# Mutating a nanobody against an actinomycete arsenate reductase

An arginine sits on a β-strand of arsenate reductase from Actinomycetes, with a neighboring strand and helices making up the rest of the site considered here. Its side chain has a mixed character: a greasy stalk that ends in a flat, positively charged head.

Target sequence: MSNEFTDVVPEACTLPTAQRPLRVAEFRDLFAAHLRAATRTSPTTLRLELDGDPATAATTRDLTDRETTCCSFFTFTTTASAGALAVDVAVPAVHAEVLTGLHRLATGAAT

Starting nanobody: QVQLQESGGGLVQAGGSLRLSCAASGGTFSRLSMGWFRQAPGKEREFVAASSGFRGKTYYADSVRGRFTISRDNAKNTVYLEMNSLKPEDTAVYYCAAVRVDTDELYNEGYYNFWGQGTQVTVSS

Here is the predicted structure of the unmutated complex.
Amino acid sequence: MSNEFTDVVPEACTLPTAQRPLRVAEFRDLFAAHLRAATRTSPTTLRLELDGDPATAATTRDLTDRETTCCSFFTFTTTASAGALAVDVAVPAVHAEVLTGLHRLATGAAT
Amino acid sequence: QVQLQESGGGLVQAGGSLRLSCAASGGTFSRLSMGWFRQAPGKEREFVAASSGFRGKTYYADSVRGRFTISRDNAKNTVYLEMNSLKPEDTAVYYCAAVRVDTDELYNEGYYNFWGQGTQVTVSS
């Protein structure tokens, strides 16, 4: 069974199928370059810690804003401090598997 | 692409010591979280120890806590597993593994993306 993130995206996400590989690649590229840590803080929450430079912060906000638009079950809360950027990702309990997929994407993209 | 190369395995008497080394190449070592896993014949591969990259935390399986020490040498891009007070039940192939992000799941082999070929440790009684 594939554990690829796109395999767990629910029907509630409105991103067209042809665009999903491109969006996954954008997240993969962001994580590969700038992700420092990923912590599953609960079954429905995931904390991502990234480099906090302005370019990374801008890219992160743009990407998470676009993701929320097409996949509204995500809640992204971005907090900037002292050279670091924290993104807290929350989903409803019914979508906990999506968060597991995102966690694996984040760790796999760093490869 | 991260590549991992283990060394330092061998045959040792019970109560003895060995130090395993795992050299990493092809990535930014300071961001690599590194783990050691072991597999005895006929058993599932199990977690031994890990050193997280970014946050600098260390983790140990209960069976080795107090006897094994994981450490890093950033100048040599190498992680070490110093094994003391060895027992026959420590006999296994030891694998080095890595992932480019710090995570609280470092005991879980499924989060590691890069694996070495393994090095045999045999502890005789």

That arginine is the target's Arg36. Both chains are numbered sequentially, so nanobody positions do not follow an antibody numbering scheme. The structures and effects described here are all computer predictions, and no experiment has confirmed them.

Each mutant was built on the best design so far, called the template, and compared with it. The first template was the starting nanobody, which could not be placed on the target with confidence.

## V101Y

V101Y, in CDR3, scored below the starting nanobody. Neither the valine nor the larger tyrosine gave a reliable binding mode, so there were no contacts to explain the drop. Val101 stayed.

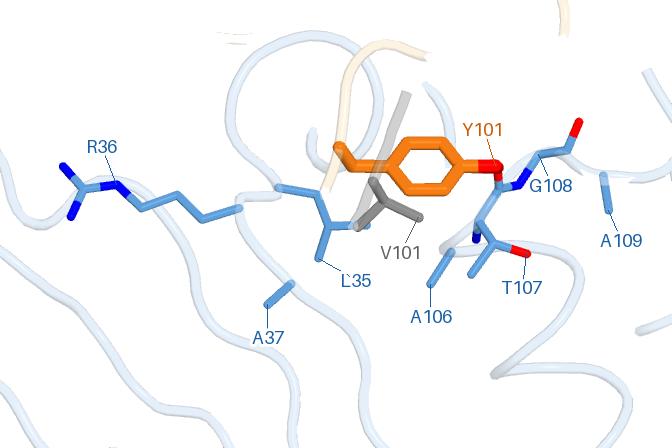
V101Y near the target's Leu35, Arg36, Ala37 and Thr107, with the old side chain in gray, the new one in orange and target residues in blue. In every panel, a dashed line is a polar contact in that particular model; some don't hold up in repeat predictions, and the text doesn't count them.

## G53W

G53W, in CDR2, was predicted to boost binding. The previously uncertain complex now took a defined shape, with the new tryptophan resting against the target's Arg36. Glycine has no side chain to offer, whereas a broad indole ring suits both the stalk and the charged head of an arginine, which plausibly gave the loop an anchor. This mutant became the template.

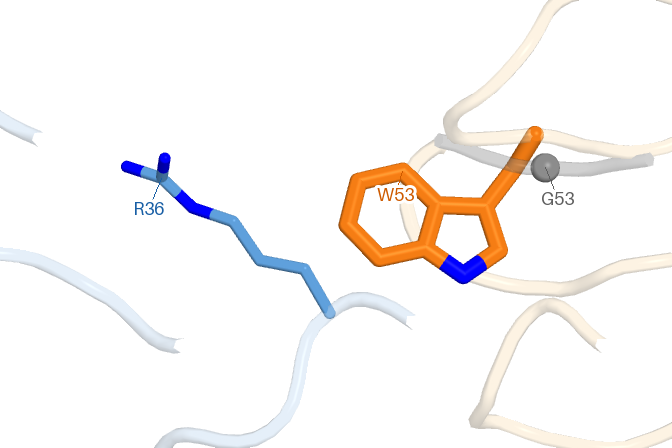
G53W beside the target's Arg36.

## Y111F

Y111F, in CDR3, scored level with the template. Tyr111 had hydrogen-bonded to the target's His103 and lain against His103, Arg104 and Thr107 on a helix. Phenylalanine gave up the hydrogen bond and the Arg104 contact but kept the rest, suggesting that the hydroxyl added little. The template kept its tyrosine.

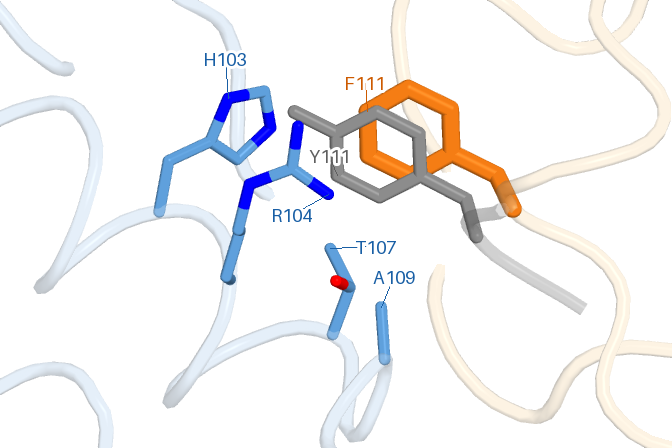
Y111F with the target's His103, Arg104 and Thr107.

## Y111I

The calculation was similarly indifferent to Y111I. Isoleucine only grazed the target's Thr107, losing the tyrosine's contacts with His103 and Arg104. Those losses do not explain an unchanged result, unless this template depended little on the ring. The mutation was not kept.

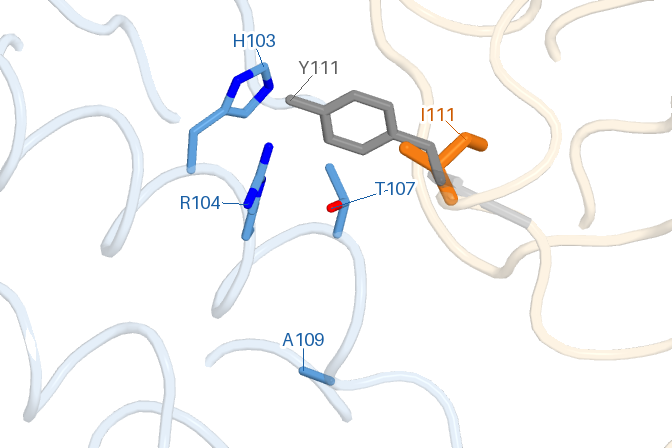
Y111I alongside the target's His103, Arg104 and Thr107.

## F54Y/V99I

F54Y/V99I, pairing a CDR2 mutation with one in CDR3, outperformed the template in silico. Tyr54 retained the phenylalanine's contacts with the target's Arg36, Ala37 and Glu49 and added a hydrogen bond to Glu49, a natural partner for a hydroxyl. Ile99 brushed the target's Thr107, just as valine had.

The new hydrogen bond is a tempting explanation, but neither mutation was tested alone. Both went into the new template.

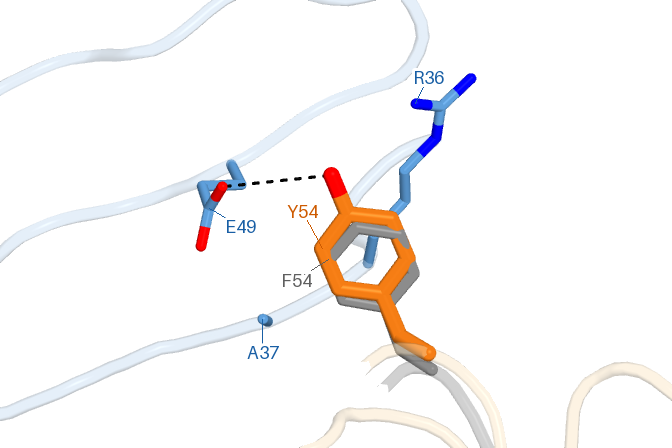
F54Y with the target's Arg36, Ala37 and Glu49.

## D102N

D102N, in CDR3, scored far below the template. Like aspartate, asparagine made backbone-to-backbone hydrogen bonds with the target's Arg36 and Ala38 and sat against Ala37. Elsewhere, the binder's Arg55 traded a hydrogen bond to the target's Thr39 for a salt bridge with Glu49, and the binder's Thr103 gained a hydrogen bond to the Ala38 backbone.

These contacts do not account for so large a loss. Since the two side chains are close in shape, the negative charge may be what mattered, perhaps by steadying the loop or complementing nearby arginines. Asp102 remained.

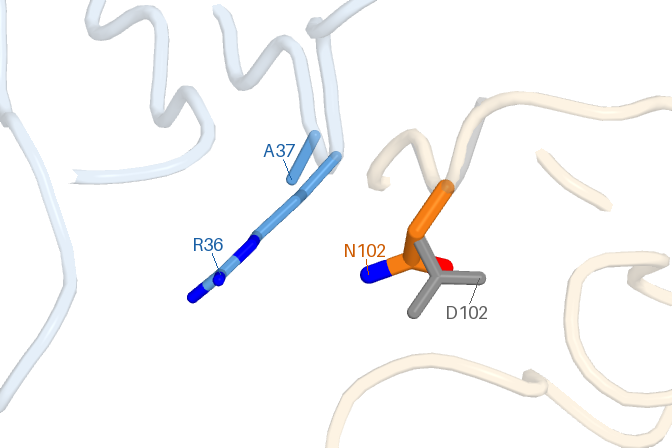
D102N next to the target's Arg36 and Ala37.

## R55G/N113S

R55G/N113S was a much poorer predicted binder and could no longer be docked reliably. In the template, Arg55 of CDR2 had hydrogen-bonded to the target's Thr39, while Asn113 of CDR3 had lightly touched Thr107 and Gly108. Replacing a long, charged side chain with flexible glycine looks like the greater disturbance, but the effects could not be separated. Both mutations were dropped.

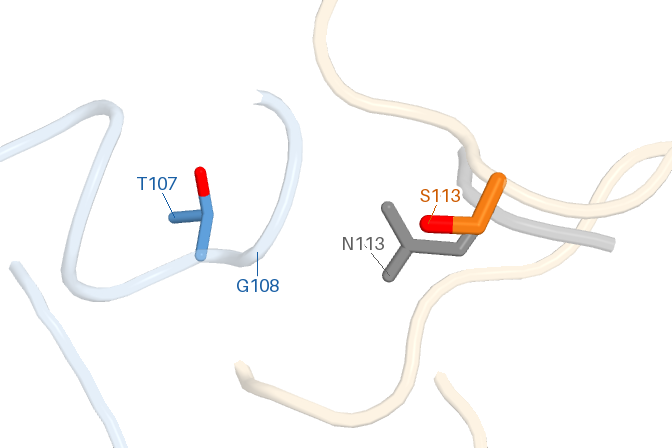
N113S near the target's Thr107 and Gly108.

## D104L/Y111P

The calculation disfavored the CDR3 pair D104L/Y111P. Leu104 leaned on the target's Thr39 as aspartate had, whereas Pro111 made no lasting contact in place of the tyrosine's hold on His103 and Thr107. The binder's Arg55 gained a salt bridge with the target's Glu49.

The lost charge at 104, the lost ring at 111 or proline's constraint on the backbone could each have contributed. The template stood.

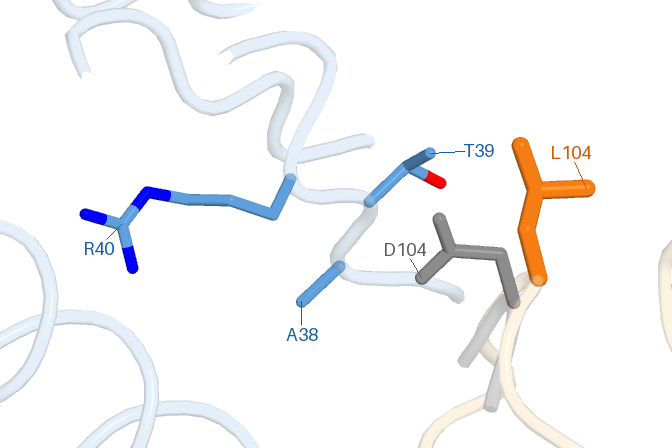
D104L with the target's Ala38, Thr39 and Arg40.

## D102A

D102A was predicted to diminish binding sharply. Alanine preserved the main-chain hydrogen bonds to the target's Arg36 and Ala38 and the contact with Ala37, and the binder's Arg55 and Thr103 shifted as they had with asparagine.

Two neutral replacements had now fared badly with the backbone pairing intact. That points to a role for the carboxylate which the direct contacts do not reveal, and Asp102 was retained.

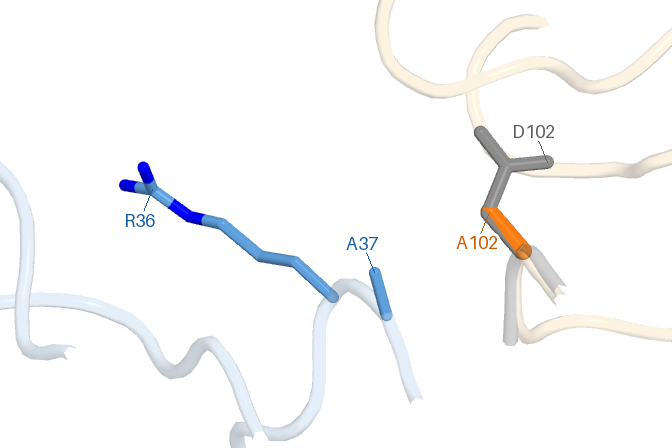
D102A beside the target's Arg36 and Ala37.

## V101W/Y111S

V101W/Y111S, both in CDR3, underperformed badly in silico and left the complex without a dependable structure. Val101 had nestled among the target's Leu35, Ala37 and Thr107, where strand and helix meet. Tryptophan may be too bulky for that space, in keeping with the earlier tyrosine result. However, serine also removed the ring that had lain against the target's His103 and Thr107, so neither mutation can be singled out. Neither was kept.

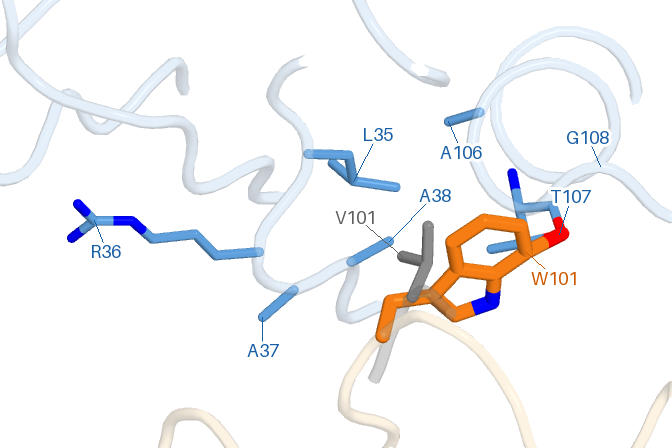
V101W among the target's Leu35, Arg36, Ala37 and Thr107.

## Y54F/D102A

Y54F/D102A, spanning CDR2 and CDR3, scored well below the template, and its placement became uncertain. It removed both the hydroxyl that had bonded to the target's Glu49 and the carboxylate at position 102. D102A alone had already caused a large drop, though with a defined complex, so the extra uncertainty only hints that the hydroxyl helped. The template was unchanged.

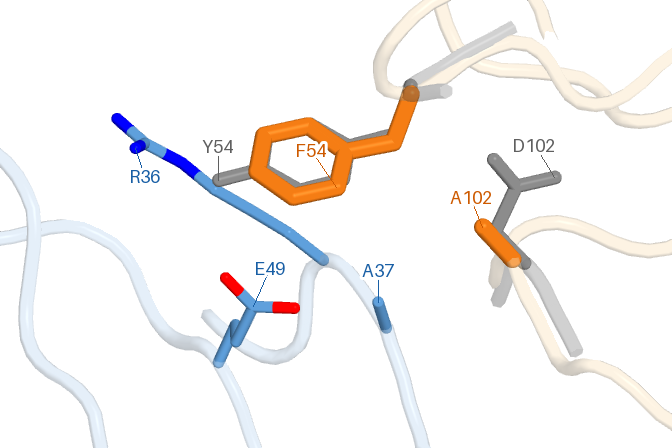
Y54F/D102A with the target's Arg36, Ala37 and Glu49.

## Y54R

Y54R, in CDR2, was strongly disfavored by the calculation. The tyrosine's contacts with the target's Arg36, Ala37 and Glu49 gave way to an unresolved binding mode. Arginine could in principle pair with Glu49, but it would also bring positive charge close to Arg36 and to the binder's own Arg55. A neutral aromatic ring seems better suited to this mixed surface, and Tyr54 stayed.

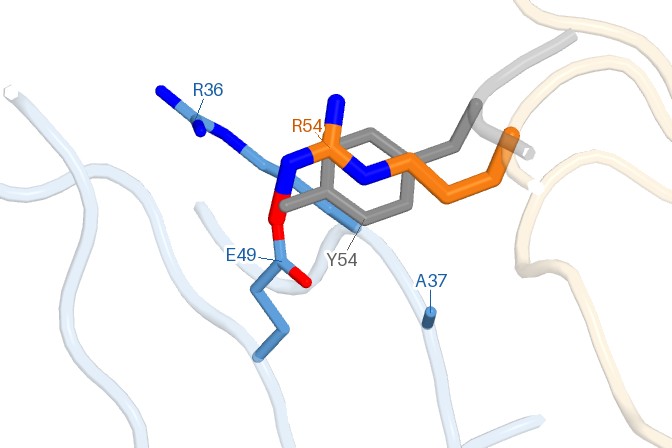
Y54R near the target's Arg36, Ala37 and Glu49.

## V101R/Y111R

The CDR3 mutant V101R/Y111R was a far poorer predicted binder. Arg101 kept the valine's contacts with the target's Leu35 and Thr107, lost Ala37 and hydrogen-bonded to the backbone of Ala106. Arg111 gave up the tyrosine's contacts and came close to the target's Arg104, which carries the same charge.

The binder's Asp104 and Glu105 picked up contacts with the target's His103, evidently without compensating. Repulsion at 111 and a charge in the largely nonpolar niche at 101 are both plausible causes. The pair was discarded.

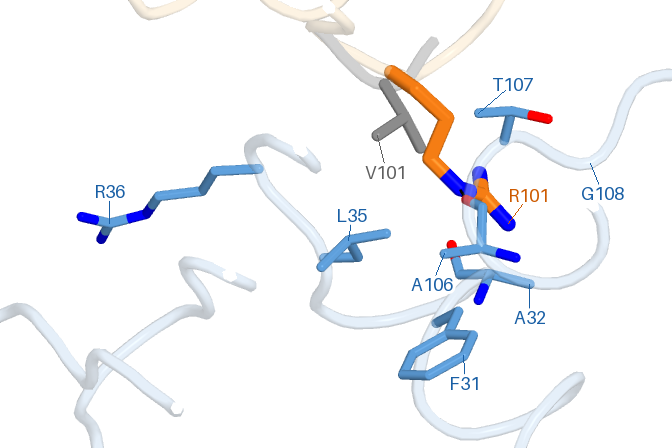
V101R with the target's Leu35, Arg36, Ala106 and Thr107.

## Y54K/D104E

Y54K/D104E, in CDR2 and CDR3, was predicted to diminish binding greatly, and no trustworthy complex emerged. Lysine replaced the ring that had met the target's Arg36, Ala37 and Glu49, while glutamate lengthened the side chain that had touched Thr39. The result echoed Y54R and fits a dislike of positive charge at 54, although D104E may have contributed. Neither was carried forward.

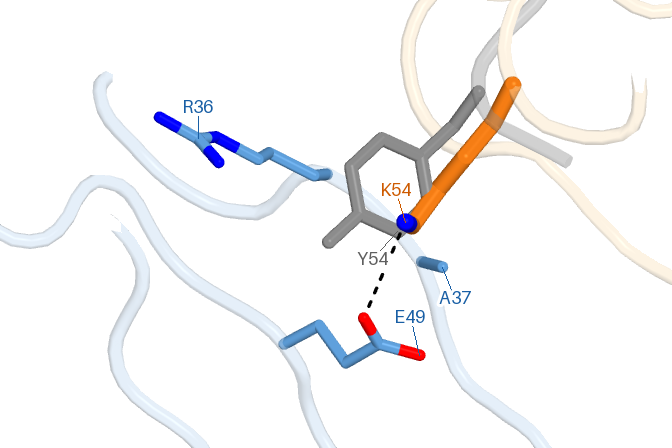
Y54K beside the target's Arg36, Ala37 and Glu49.

## S52T

S52T, in CDR2, scored far above the template. Neither serine nor threonine made a persistent contact with the target. Elsewhere, the binder's Val101 shifted its contact from the target's Ala37 to Arg36, Arg55 formed a salt bridge with Glu49, and Thr103 hydrogen-bonded to the Ala38 backbone.

Those last two bonds had also appeared in the low-scoring Asp102 mutants, so they cannot explain the gain by themselves. Threonine's branched side chain may have steadied the loop that presents Trp53, Tyr54 and Arg55. This mutant became the template.

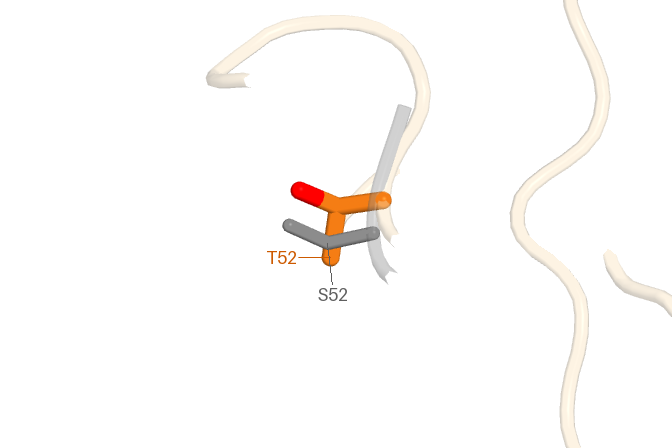
S52T, with no target residue close enough to be drawn.

## Y111L

Y111L, in CDR3, underperformed the new template in silico. Leucine only skimmed the target's Thr107 and lost the tyrosine's hydrogen bond and packing with His103. Isoleucine had shed similar contacts at no cost, but on an earlier template. The ring may have mattered more once the rest of the interface had changed, or the two isomers may fit differently. Tyr111 was retained.

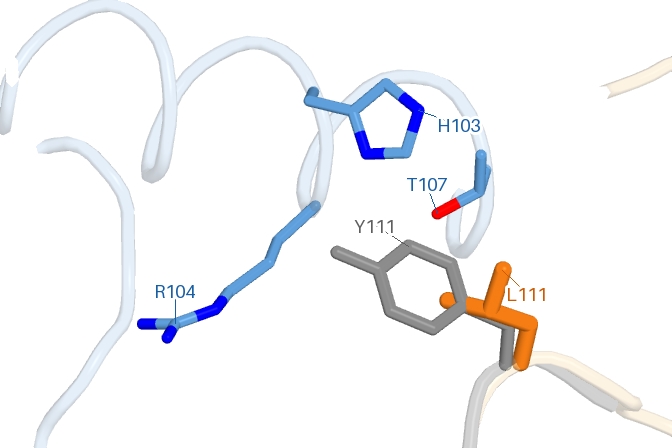
Y111L facing the target's His103, Arg104 and Thr107.

## R100Y

R100Y, in CDR3, left predicted binding about where it was. Arginine had made only glancing contact with the target's Leu35. Tyrosine instead rested against Ala110, near the target's C-terminus, while the binder's Val101 lost its contact with Arg36. The changes may have offset each other, or the position may simply be peripheral. The template kept Arg100.

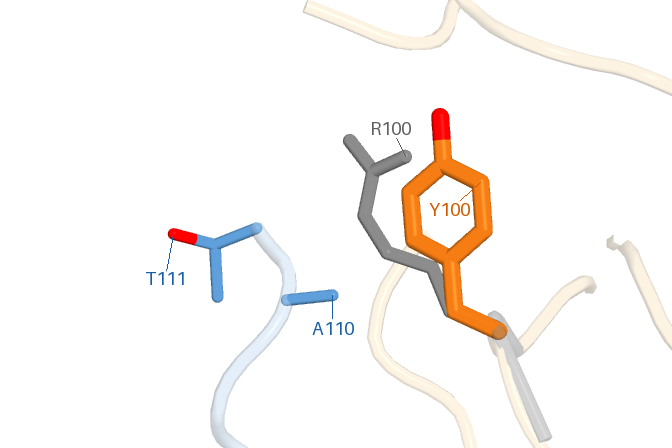
R100Y near the target's Ala110 and Thr111.

## T103G

T103G, in CDR3, scored below the template. The binder's Thr103 had linked strand and helix through hydrogen bonds to the target's Ala38 backbone and His103, whereas glycine merely brushed Ala38. The binder's Glu105 and Tyr111 also lost their contacts with His103, suggesting that the threonine organized this stretch of the loop. The mutation was not kept.

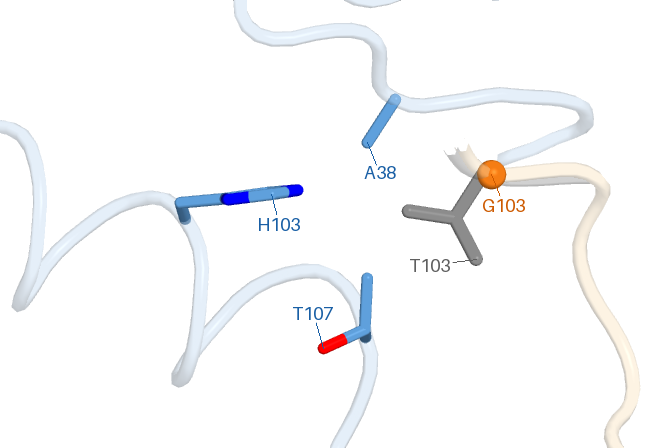
T103G with the target's Ala38, His103 and Thr107.

## What this target wants from a binder

The best design was S52T/G53W/F54Y/V99I, which scored far above the starting nanobody and had a confidently predicted interface.

Final nanobody: QVQLQESGGGLVQAGGSLRLSCAASGGTFSRLSMGWFRQAPGKEREFVAASTWYRGKTYYADSVRGRFTISRDNAKNTVYLEMNSLKPEDTAVYYCAAIRVDTDELYNEGYYNFWGQGTQVTVSS

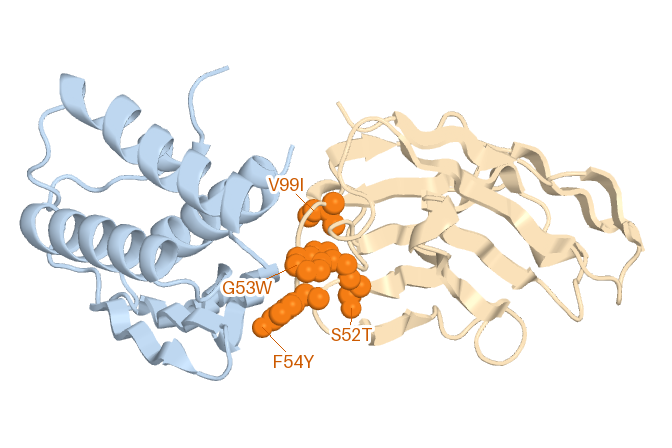
The whole final complex, with the target in pale blue, the binder in pale orange and side chains that differ from the start as orange spheres.

In CDR2, the predictions favor aromatic rings around the target's Arg36: tryptophan at 53 and tyrosine at 54. The hydrogen bond from Tyr54 to the target's Glu49 was absent from the final model, where the binder's Arg55 formed a salt bridge with that glutamate. Threonine at 52 is strongly favored despite making no steady contact of its own. In CDR1, the binder's Arg31 bonded to the target's Asp51 and Leu35 backbone while lying near the like-charged Arg36, but it was never varied.

In CDR3, the predictions favor a compact hydrophobic residue at 101, aspartate at 102 where the backbone pairs with the target's strand, and threonine at 103 to link that strand to the target's His103. The binder's Asp104, Glu105 and Tyr111 also gathered around that histidine, and Ile99 rested on the target's Thr107. An aromatic ring appears the safest choice at 111, while position 100 accepted either arginine or tyrosine.

The calculations argue against neutralizing Asp102, placing positive charge at 54 or reducing Thr103 to glycine. Bulky residues at 101 also look unfavorable, as do arginine at 101 or 111 and the loss of Arg55, although most of that evidence came from double mutants.